# Minibinder edits against a Fido domain-containing protein

The target is a Fido domain-containing protein from Latilactobacillus fuchuensis.

Target sequence: MTQENQTVQLVFPEKLKFVVEVADTTLFDEPQYPTMASKAGILFIKIIKGHIFSDGNKRTAVATMSIFLNMNHYQLTFTQSELTEFAIQVAKTDNAQLDYQQIYTIIENHLAPLNK

Starting binder: SMTLKERYKEGVEKIFEKMGVEDEELLNEILEIIDDAEEEDPSLLFKIILKFAIRQKKEDGEEDENN

Backbone model:
């Protein structure tokens, strides 16, 4: 009804902080997410599947992934409808069936340098 | 080449356009967050995303709790 009665809340604030930091995580001096697609992909997956907000997790995951890539000199080449459908498919896939490498490959195939 | 803050600004503007987000007040608030930040603020992405997410309208049924 009114904005006063409907707010998107940060349900798990530590999850959001962790998600933002995870893309640069190293283990034994090796990056856990060595490619740009894997960094963007893990941010995207963690926001969608982590239920970090009470609402808007798909939209927020898309925005996060896109902004992260732009700040790193890349842009997504999905159309608006392709990006929406990609997010829906990831959100609807059971966690046990989620194929992280396939998701990274899809993202990698939709990357271009920012100045294109 | 572009500075980090300039890349953030361009990225926010592009995703608003691509997603069809027409909330100019939100856009301006996020751009102001970027302008106010130090050039190498390590938490800037977090601040931008938090502002964006808090502003999103509640949409029942789009957030599925799988598993």
């Amino acid at each position: 009804m009114t904005q006063e009665n409907q707010t998107v809340q940060l349900v798990f604030p530590e999850k959001l902080k962790f998600v933002v930091e995870v893309a640069d995580t190293t283990l034994f001096d090796e990056p856990q997410y060595p490619t740009m697609a894997s960094k963007a992909g893990i941010l995207f997956i963690k926001i969608i599947k982590g239920h970090i907000f009470s609402d808007g997790n798909k939209r927020t995951a898309v925005a996060t992934m896109s902004i992260f890539l732009n700040m790193n000199h890349y842009q997504l080449t999905f159309t608006q409808s392709e990006l929406t459908e990609f997010a829906i498919q990831v959100a609807k896939t059971d966690n046990a069936q989620l194929d992280y490498q396939q998701i990274y490959t899809i993202i990698e195939n939709h990357l271009a340098p920012l100045n294109k | 080449s572009m500075t980090l803050k300039e890349r953030y600004k361009e990225g926010v503007e592009k995703i608003f356009e691509k997603m069809g987000v027409e909330d100019e007040e939100l856009l301006n608030e996020i751009l102001e967050i970027i302008d106010d930040a130090e050039e190498e603020d390590p938490s800037l992405l977090f601040k931008i995303i938090l502002k964006f997410a808090i502003r999103q309208k509640k949409e029942d049924g789009e957030e599925d709790e799988n598993n």

All structures and outcomes here are predicted by computation, and none has been measured in an experiment.

## Helix 3, the loop before it, and helix 1

The first step changes the binder's serine 43 to aspartate, at a loop position with no lasting contact with the target. The Asp43 variant is predicted to be a much weaker binder than the starting design, which remains the baseline. It finds no reliable placement on the target. Contacts do not explain this, though added charge may disturb the already acidic stretch leading into helix 3.

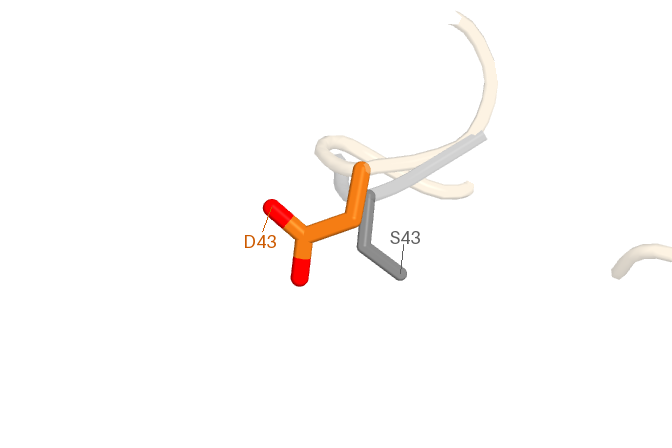
Serine 43 to aspartate, with the old side chain gray and the new one orange; no target residue, blue in these close-ups, is near enough to be drawn. Only one of the repeated predictions is pictured each time, with dashes for its possible hydrogen bonds; only those that persist from model to model count as bonds in the text.

Next comes isoleucine 49 to leucine in helix 3, where the isoleucine rests against the target's Thr64. This edit is predicted to impair binding severely and is dropped. The binder no longer docks convincingly. Both side chains are hydrophobic and equal in size, so the site probably depends on isoleucine's shape, which branches close to the backbone.

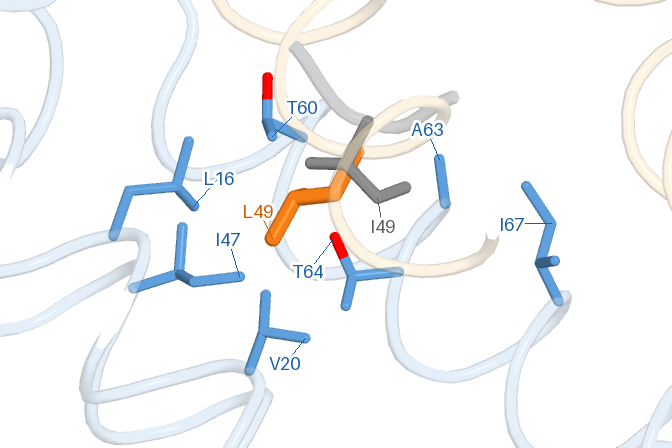
Isoleucine 49 to leucine, among target residues including Leu16, Val20, Thr64 and Ile67.

In helix 1, the edit isoleucine 15 to leucine alters a residue lying across the target's Ala63, Ser66 and Ile67. Should it be adopted, the target is expected to be held about as tightly, so the baseline stands. Leu15 keeps Ala63 and Ile67 but leaves Ser66. The binder's Gly11 gains a backbone hydrogen bond to the target's Asn70, while its Tyr8, Lys18 and Met19 each give up some contact. These changes may roughly cancel.

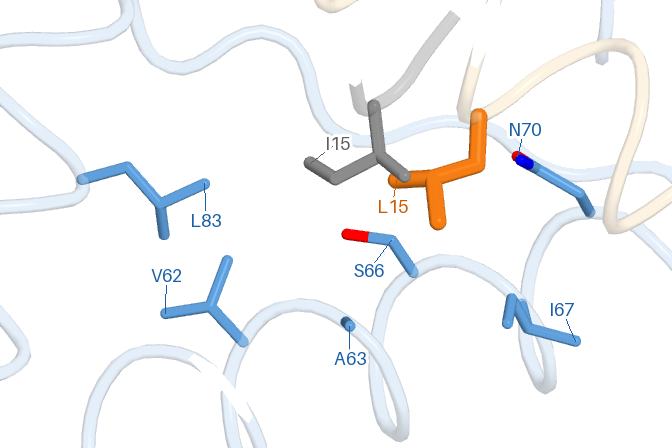
Isoleucine 15 to leucine, beside the target's Ala63, Ser66, Ile67 and Asn70.

## Along helix 3

The next edit is glutamate 62 to leucine, where the glutamate only grazes the target's Lys58. In the model it seems to leave affinity intact, and it is not kept. Leu62 leans on the target's Arg59, and the binder's Ile49 and Phe52 pick up the target's Leu16 and Arg59, respectively. The extra packing brings no evident benefit.

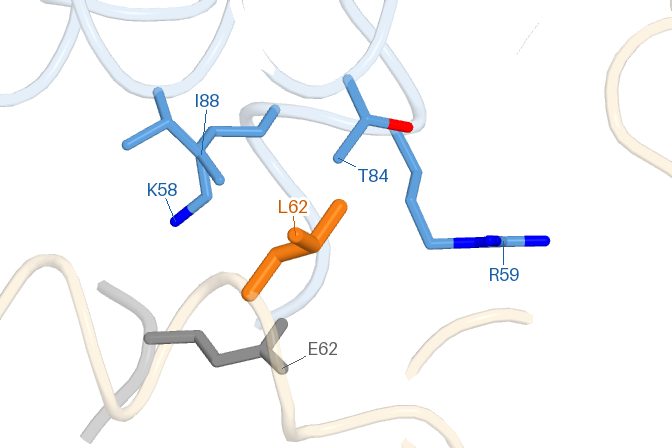
Glutamate 62 to leucine, near the target's Lys58 and Arg59.

Another step takes lysine 57 to tyrosine, replacing a side chain that brushes the target's Val8 and Asp55. The Tyr57 variant is predicted to bind far more weakly than the baseline and is set aside. Its position on the target becomes uncertain. A rigid ring may be harder to fit beside these target loops than a flexible lysine.

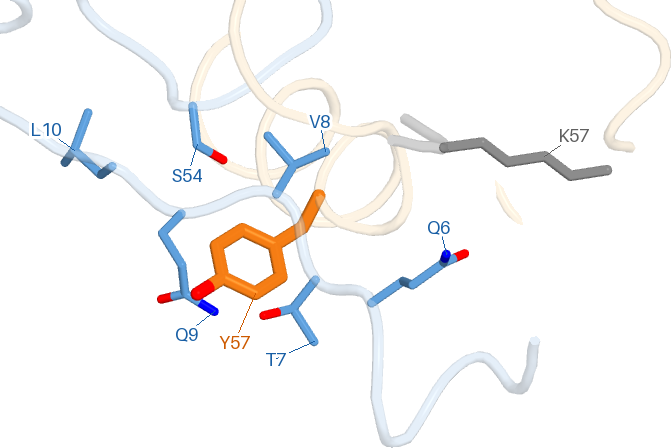
Lysine 57 to tyrosine, near the target's Val8, Gln9, Leu10 and Ser54.

The edit alanine 53 to glycine removes a methyl group that sits against the target's Phe53 and Thr60. It merits attention because it is predicted to improve binding, and it enters the baseline. The binder's Gly53 makes only light contact with the target's Gln9, Phe53, Asp55 and Thr60, while the neighboring binder residue Ile54 now meets the target's Phe53. Glycine usually costs helix stability, but here it may let the helix settle closer.

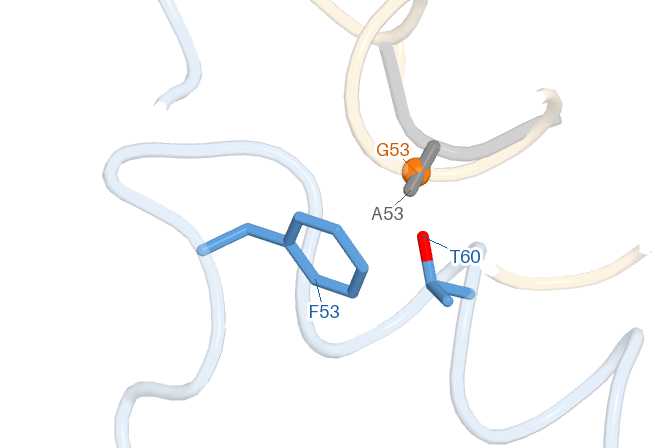
Alanine 53 to glycine, facing the target's Phe53 and Thr60.

With Gly53 in place, the next edit is lysine 57 to alanine. The lysine here skims the target's Asn5 and Asp55. With this edit the target is expected to be held equally tightly, so the lysine stays. Ala57 lies lightly against the target's Gln9, Phe53, Ser54 and Asp55, and the binder shifts. Its Leu45, Phe46 and Ile49 gain the target's Ala23, Val20 and Phe53, respectively, while Phe46 leaves Lys17 and Leu50 leaves Leu16. This looks like an even trade.

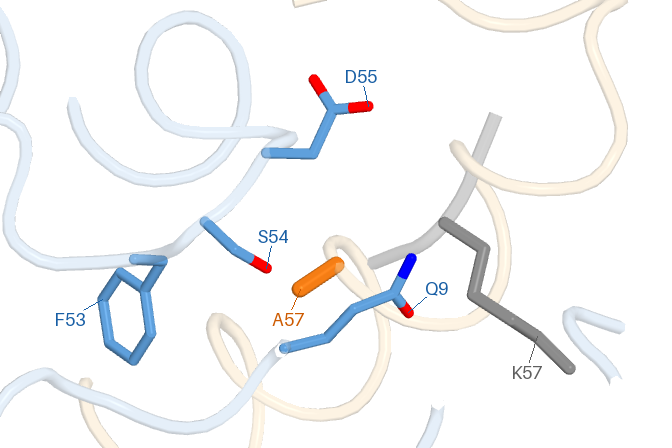
Lysine 57 to alanine, beside the target's Gln9, Phe53, Ser54 and Asp55.

The edit aspartate 60 to asparagine neutralizes a residue that has no persistent target contact in this baseline. It appears to leave computed affinity unchanged and is not carried forward. Asn60 is just as detached, so the charge probably matters little in this arrangement.

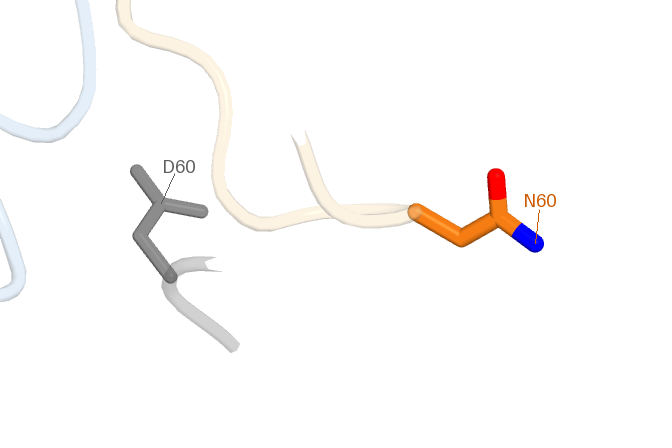
Aspartate 60 to asparagine, with no target residue near enough to be drawn.

Next is glycine 53 to tyrosine, at the spot lightly touching the target's Gln9, Phe53, Asp55 and Thr60. The Tyr53 variant is predicted to be a far weaker binder than the baseline, which keeps its glycine. No dependable complex emerges. With glycine favored over both alanine and tyrosine, there is probably very little room for a side chain.

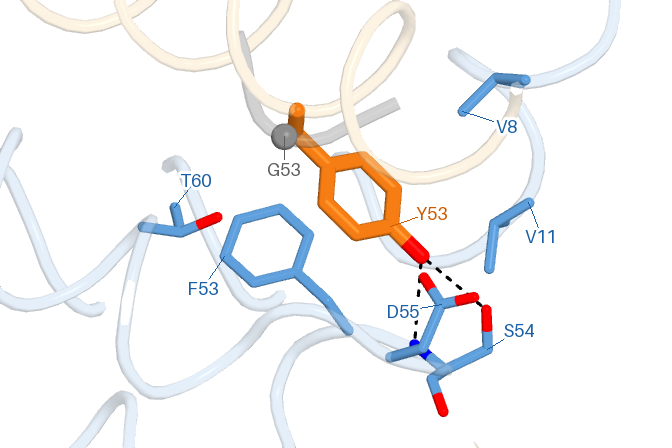
Glycine 53 to tyrosine, among target residues including Val11, Phe53, Asp55 and Thr60.

The following step changes isoleucine 49 to arginine, where the isoleucine now contacts the target's Leu16 and Thr64. This edit is predicted to harm binding badly and is discarded. The model cannot place the binder with any certainty. Arginine would likely bury a charge in a mostly nonpolar site whose shape seems not to suit even leucine.

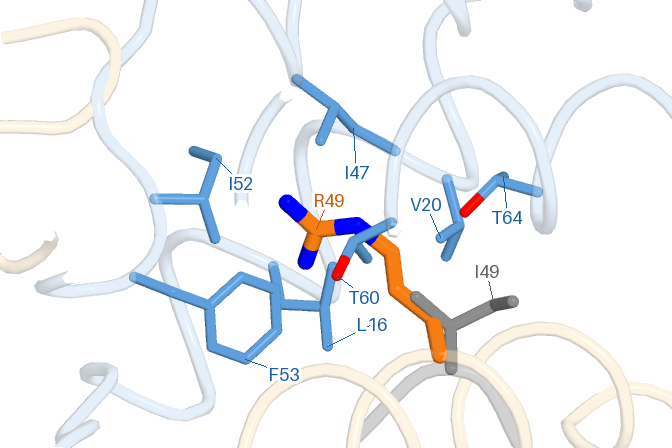
Isoleucine 49 to arginine, among target residues including Leu16, Val20, Phe53 and Thr64.

## Helix 1, helix 3 and the tail

In helix 1, the edit arginine 7 to phenylalanine replaces a residue that hydrogen-bonds to the backbone of the target's Met71 and rests on its His73. Should it be adopted, the target is predicted to be held more tightly, and so it joins Gly53 in the baseline. Phe7 gives up the hydrogen bond and lies against the target's His73 and Leu114. The binder's Leu44 gains the target's Met71, while Tyr8 loses Ile67 and Ile15 loses Ala63. A ring covering this patch may be worth more than a hydrogen bond that competes with water.

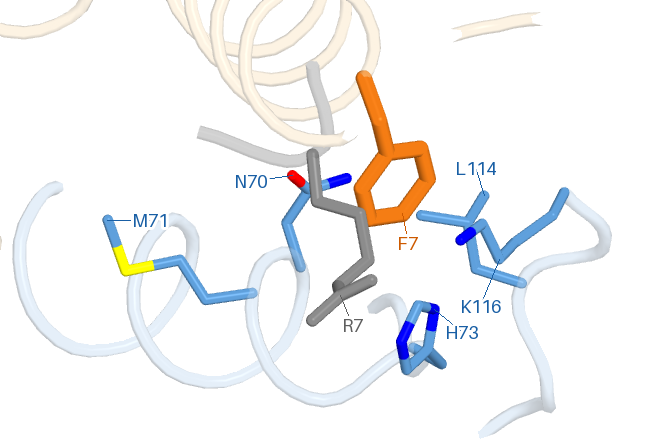
Arginine 7 to phenylalanine, near the target's Met71, His73 and Leu114.

Back in helix 3, the edit phenylalanine 52 to histidine changes the ring covering the target's Thr60 and Ala63. It seems to diminish modeled affinity sharply and is left out. The variant has no trustworthy docked position. Histidine is smaller and more polar, and probably covers these small target side chains poorly.

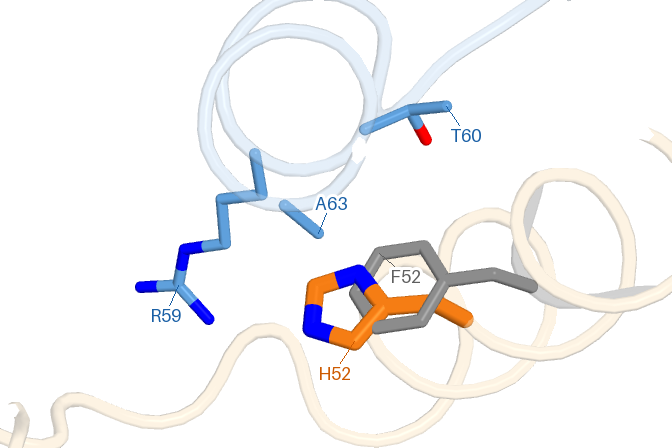
Phenylalanine 52 to histidine, beside the target's Arg59, Thr60 and Ala63.

In the binder's tail, the edit glutamate 63 to aspartate shortens a residue with no regular target contact. The Asp63 variant is essentially no different from the baseline in predicted binding and is not retained. It also stays clear of the target and keeps the same charge, which likely explains the result.

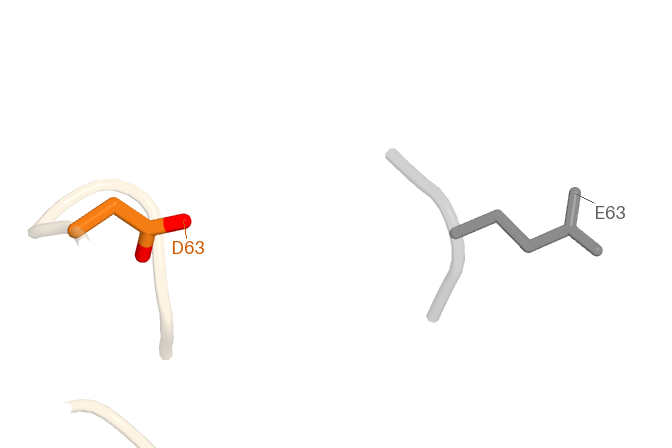
Glutamate 63 to aspartate, with no target residue within drawing range.

Next is lysine 18 to threonine in helix 1, where the lysine hydrogen-bonds to the backbone of the target's Leu76 and Phe78. The edit hardly moves predicted binding, and the baseline is unchanged. Thr18 loses those bonds and only grazes the target's Gln80. This suggests that the lysine's bonds add little overall, perhaps because water can replace them.

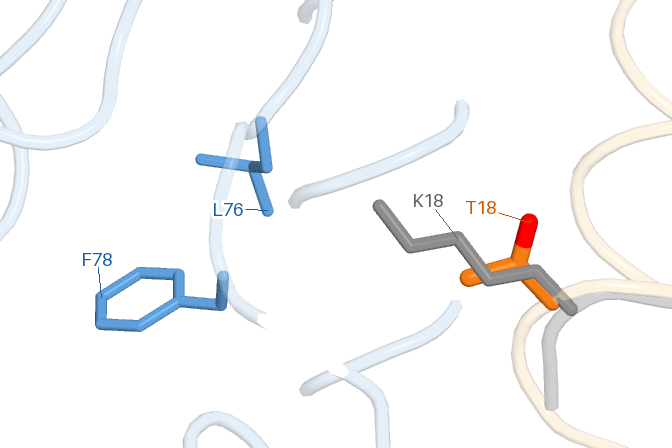
Lysine 18 to threonine, near the target's Leu76 and Phe78.

## The target-facing side of helix 3

The edit lysine 57 to alanine returns, now on the baseline carrying Phe7, where the lysine just brushes the target's Asp55. This time the target is expected to be held more tightly, and Ala57 is carried forward. It lightly touches the target's Leu10, Phe53, Ser54 and Asp55. The binder's Leu50 gains the target's Val11, and its Asp60 comes close to the like-charged target Asp55. A small residue may let the helix approach these loops, consistent with tyrosine's poor result. The contacts do not show why the same edit is neutral before Phe7 is present.

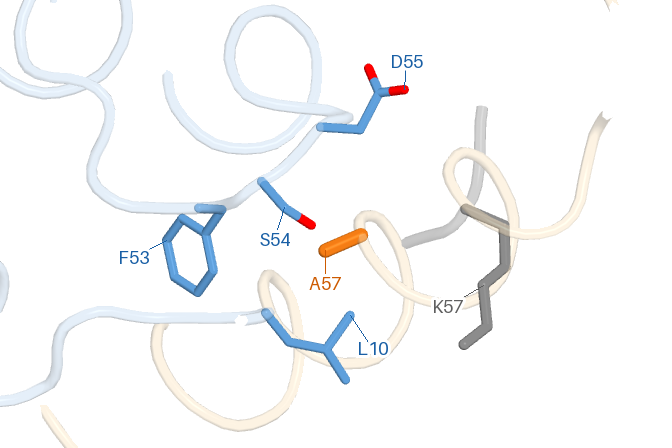
Lysine 57 to alanine, beside the target's Leu10, Phe53, Ser54 and Asp55.

The next step takes phenylalanine 52 to isoleucine, again over the target's Thr60 and Ala63. It seems to cut predicted affinity steeply, so the phenylalanine stays. Ile52 still touches both residues. The binder's Phe7 and Ile15 gain the target's Asn70, but Leu45 loses Ile67 and Leu50 loses Val11. Together with the histidine result, this suggests that the site needs a broad nonpolar ring, and that hydrophobicity alone is not enough.

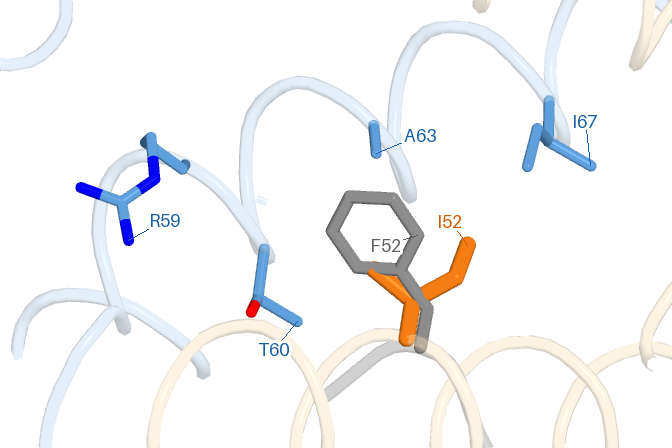
Phenylalanine 52 to isoleucine, near the target's Arg59, Thr60, Ala63 and Ile67.

The edit phenylalanine 46 to tyrosine adds a hydroxyl to a ring lying on the target's Leu16, Lys17 and Val20. The Tyr46 variant is predicted to bind about as well as the baseline and is not taken up. It keeps the same partners, and the binder's Phe7 gains the target's Asn70. The ring probably does the work, leaving the hydroxyl with little effect.

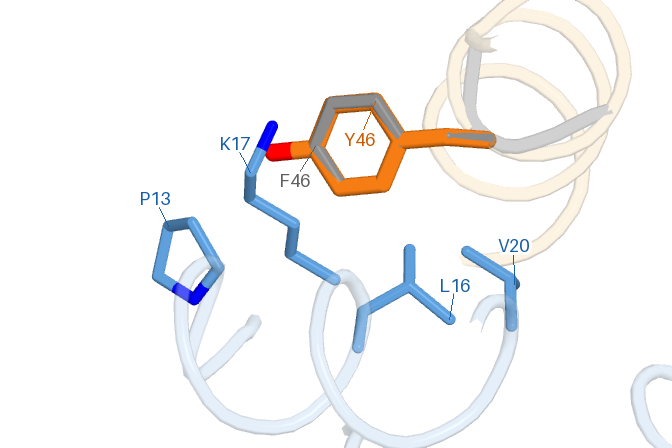
Phenylalanine 46 to tyrosine, against the target's Pro13, Leu16, Lys17 and Val20.

Then comes aspartate 60 to tyrosine. In this baseline, the aspartate forms a salt bridge with the target's Arg59, hydrogen-bonds to the backbone of its Gly56 and presses against its like-charged Asp55. The edit is predicted to impair binding greatly and is dropped. The binder loses any well-defined placement. Tyrosine cannot form the salt bridge and may crowd the loop. The earlier, neutral asparagine edit is much closer in size and comes from a baseline without these contacts.

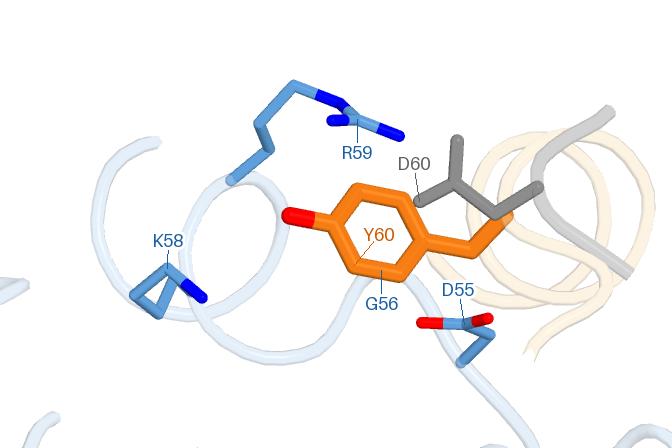
Aspartate 60 to tyrosine, near the target's Asp55, Gly56, Lys58 and Arg59.

The edit glutamine 56 to arginine replaces a hydrogen-bond partner of the target's Arg59. Should it be adopted, the target is expected to be held far more weakly, so the glutamine remains. No credible binding arrangement is found. The edit likely swaps a hydrogen-bond acceptor for a positive charge that repels Arg59.

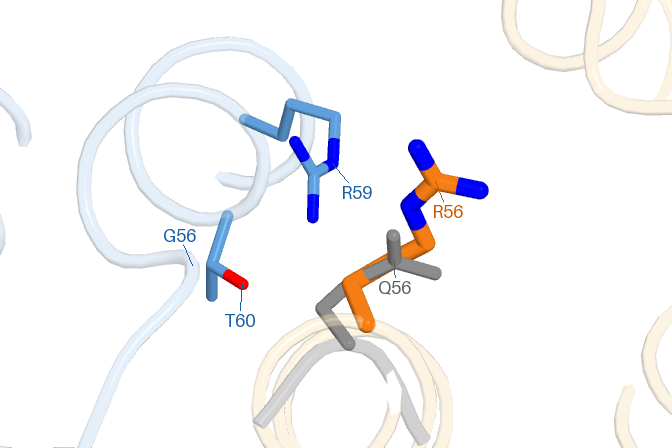
Glutamine 56 to arginine, beside the target's Gly56, Arg59 and Thr60.

## The resulting binder

The best design carries alanine 53 to glycine, arginine 7 to phenylalanine and lysine 57 to alanine. It is predicted to bind far better than the starting design, and its interface is modeled with confidence.

Final binder: SMTLKEFYKEGVEKIFEKMGVEDEELLNEILEIIDDAEEEDPSLLFKIILKFGIRQAKEDGEEDENN

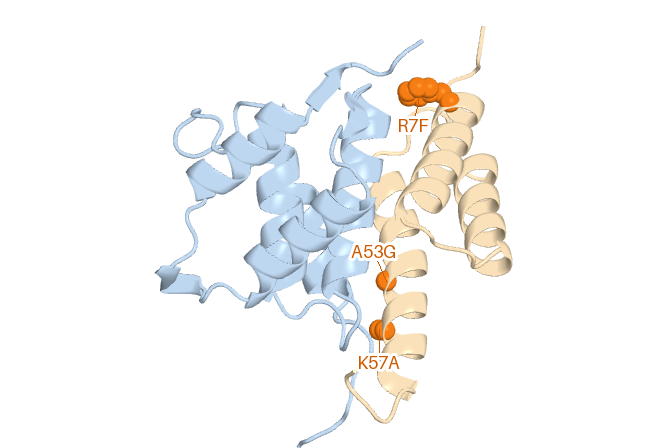
The whole final complex, with the target pale blue, the binder pale orange and the side chains that differ from the start as orange spheres.

## What this target wants from a binder

The predictions favor a closely fitted hydrophobic face on helix 3. The binder's Ile49 suits the target's Leu16 and Thr64, and its Phe52 suits Thr60 and Ala63. Even modest changes at either position are costly. Binder position 46 accepts phenylalanine or tyrosine. The binder's Leu44, Leu45, Leu50 and Ile54 extend this face, though no edit tests them.

On helix 1, the predictions favor phenylalanine over arginine at position 7, against the target's His73 and Leu114. Position 15 takes isoleucine or leucine, and the side-chain hydrogen bonds of Lys18 appear dispensable. The binder's Tyr8, Val12 and Met19, also untested, add packing along the target helix running from Arg59 to Met71.

Near the target's Phe53 and Asp55, the predictions favor small binder residues: glycine at 53 and, with Phe7 present, alanine at 57. The target's Arg59 is well served by polar partners, the binder's Gln56 and Asp60. Changes at binder positions 62 and 63 make little difference. The predictions argue against tyrosine at binder positions 53, 57 or 60, arginine at 49 or 56, and aspartate at 43.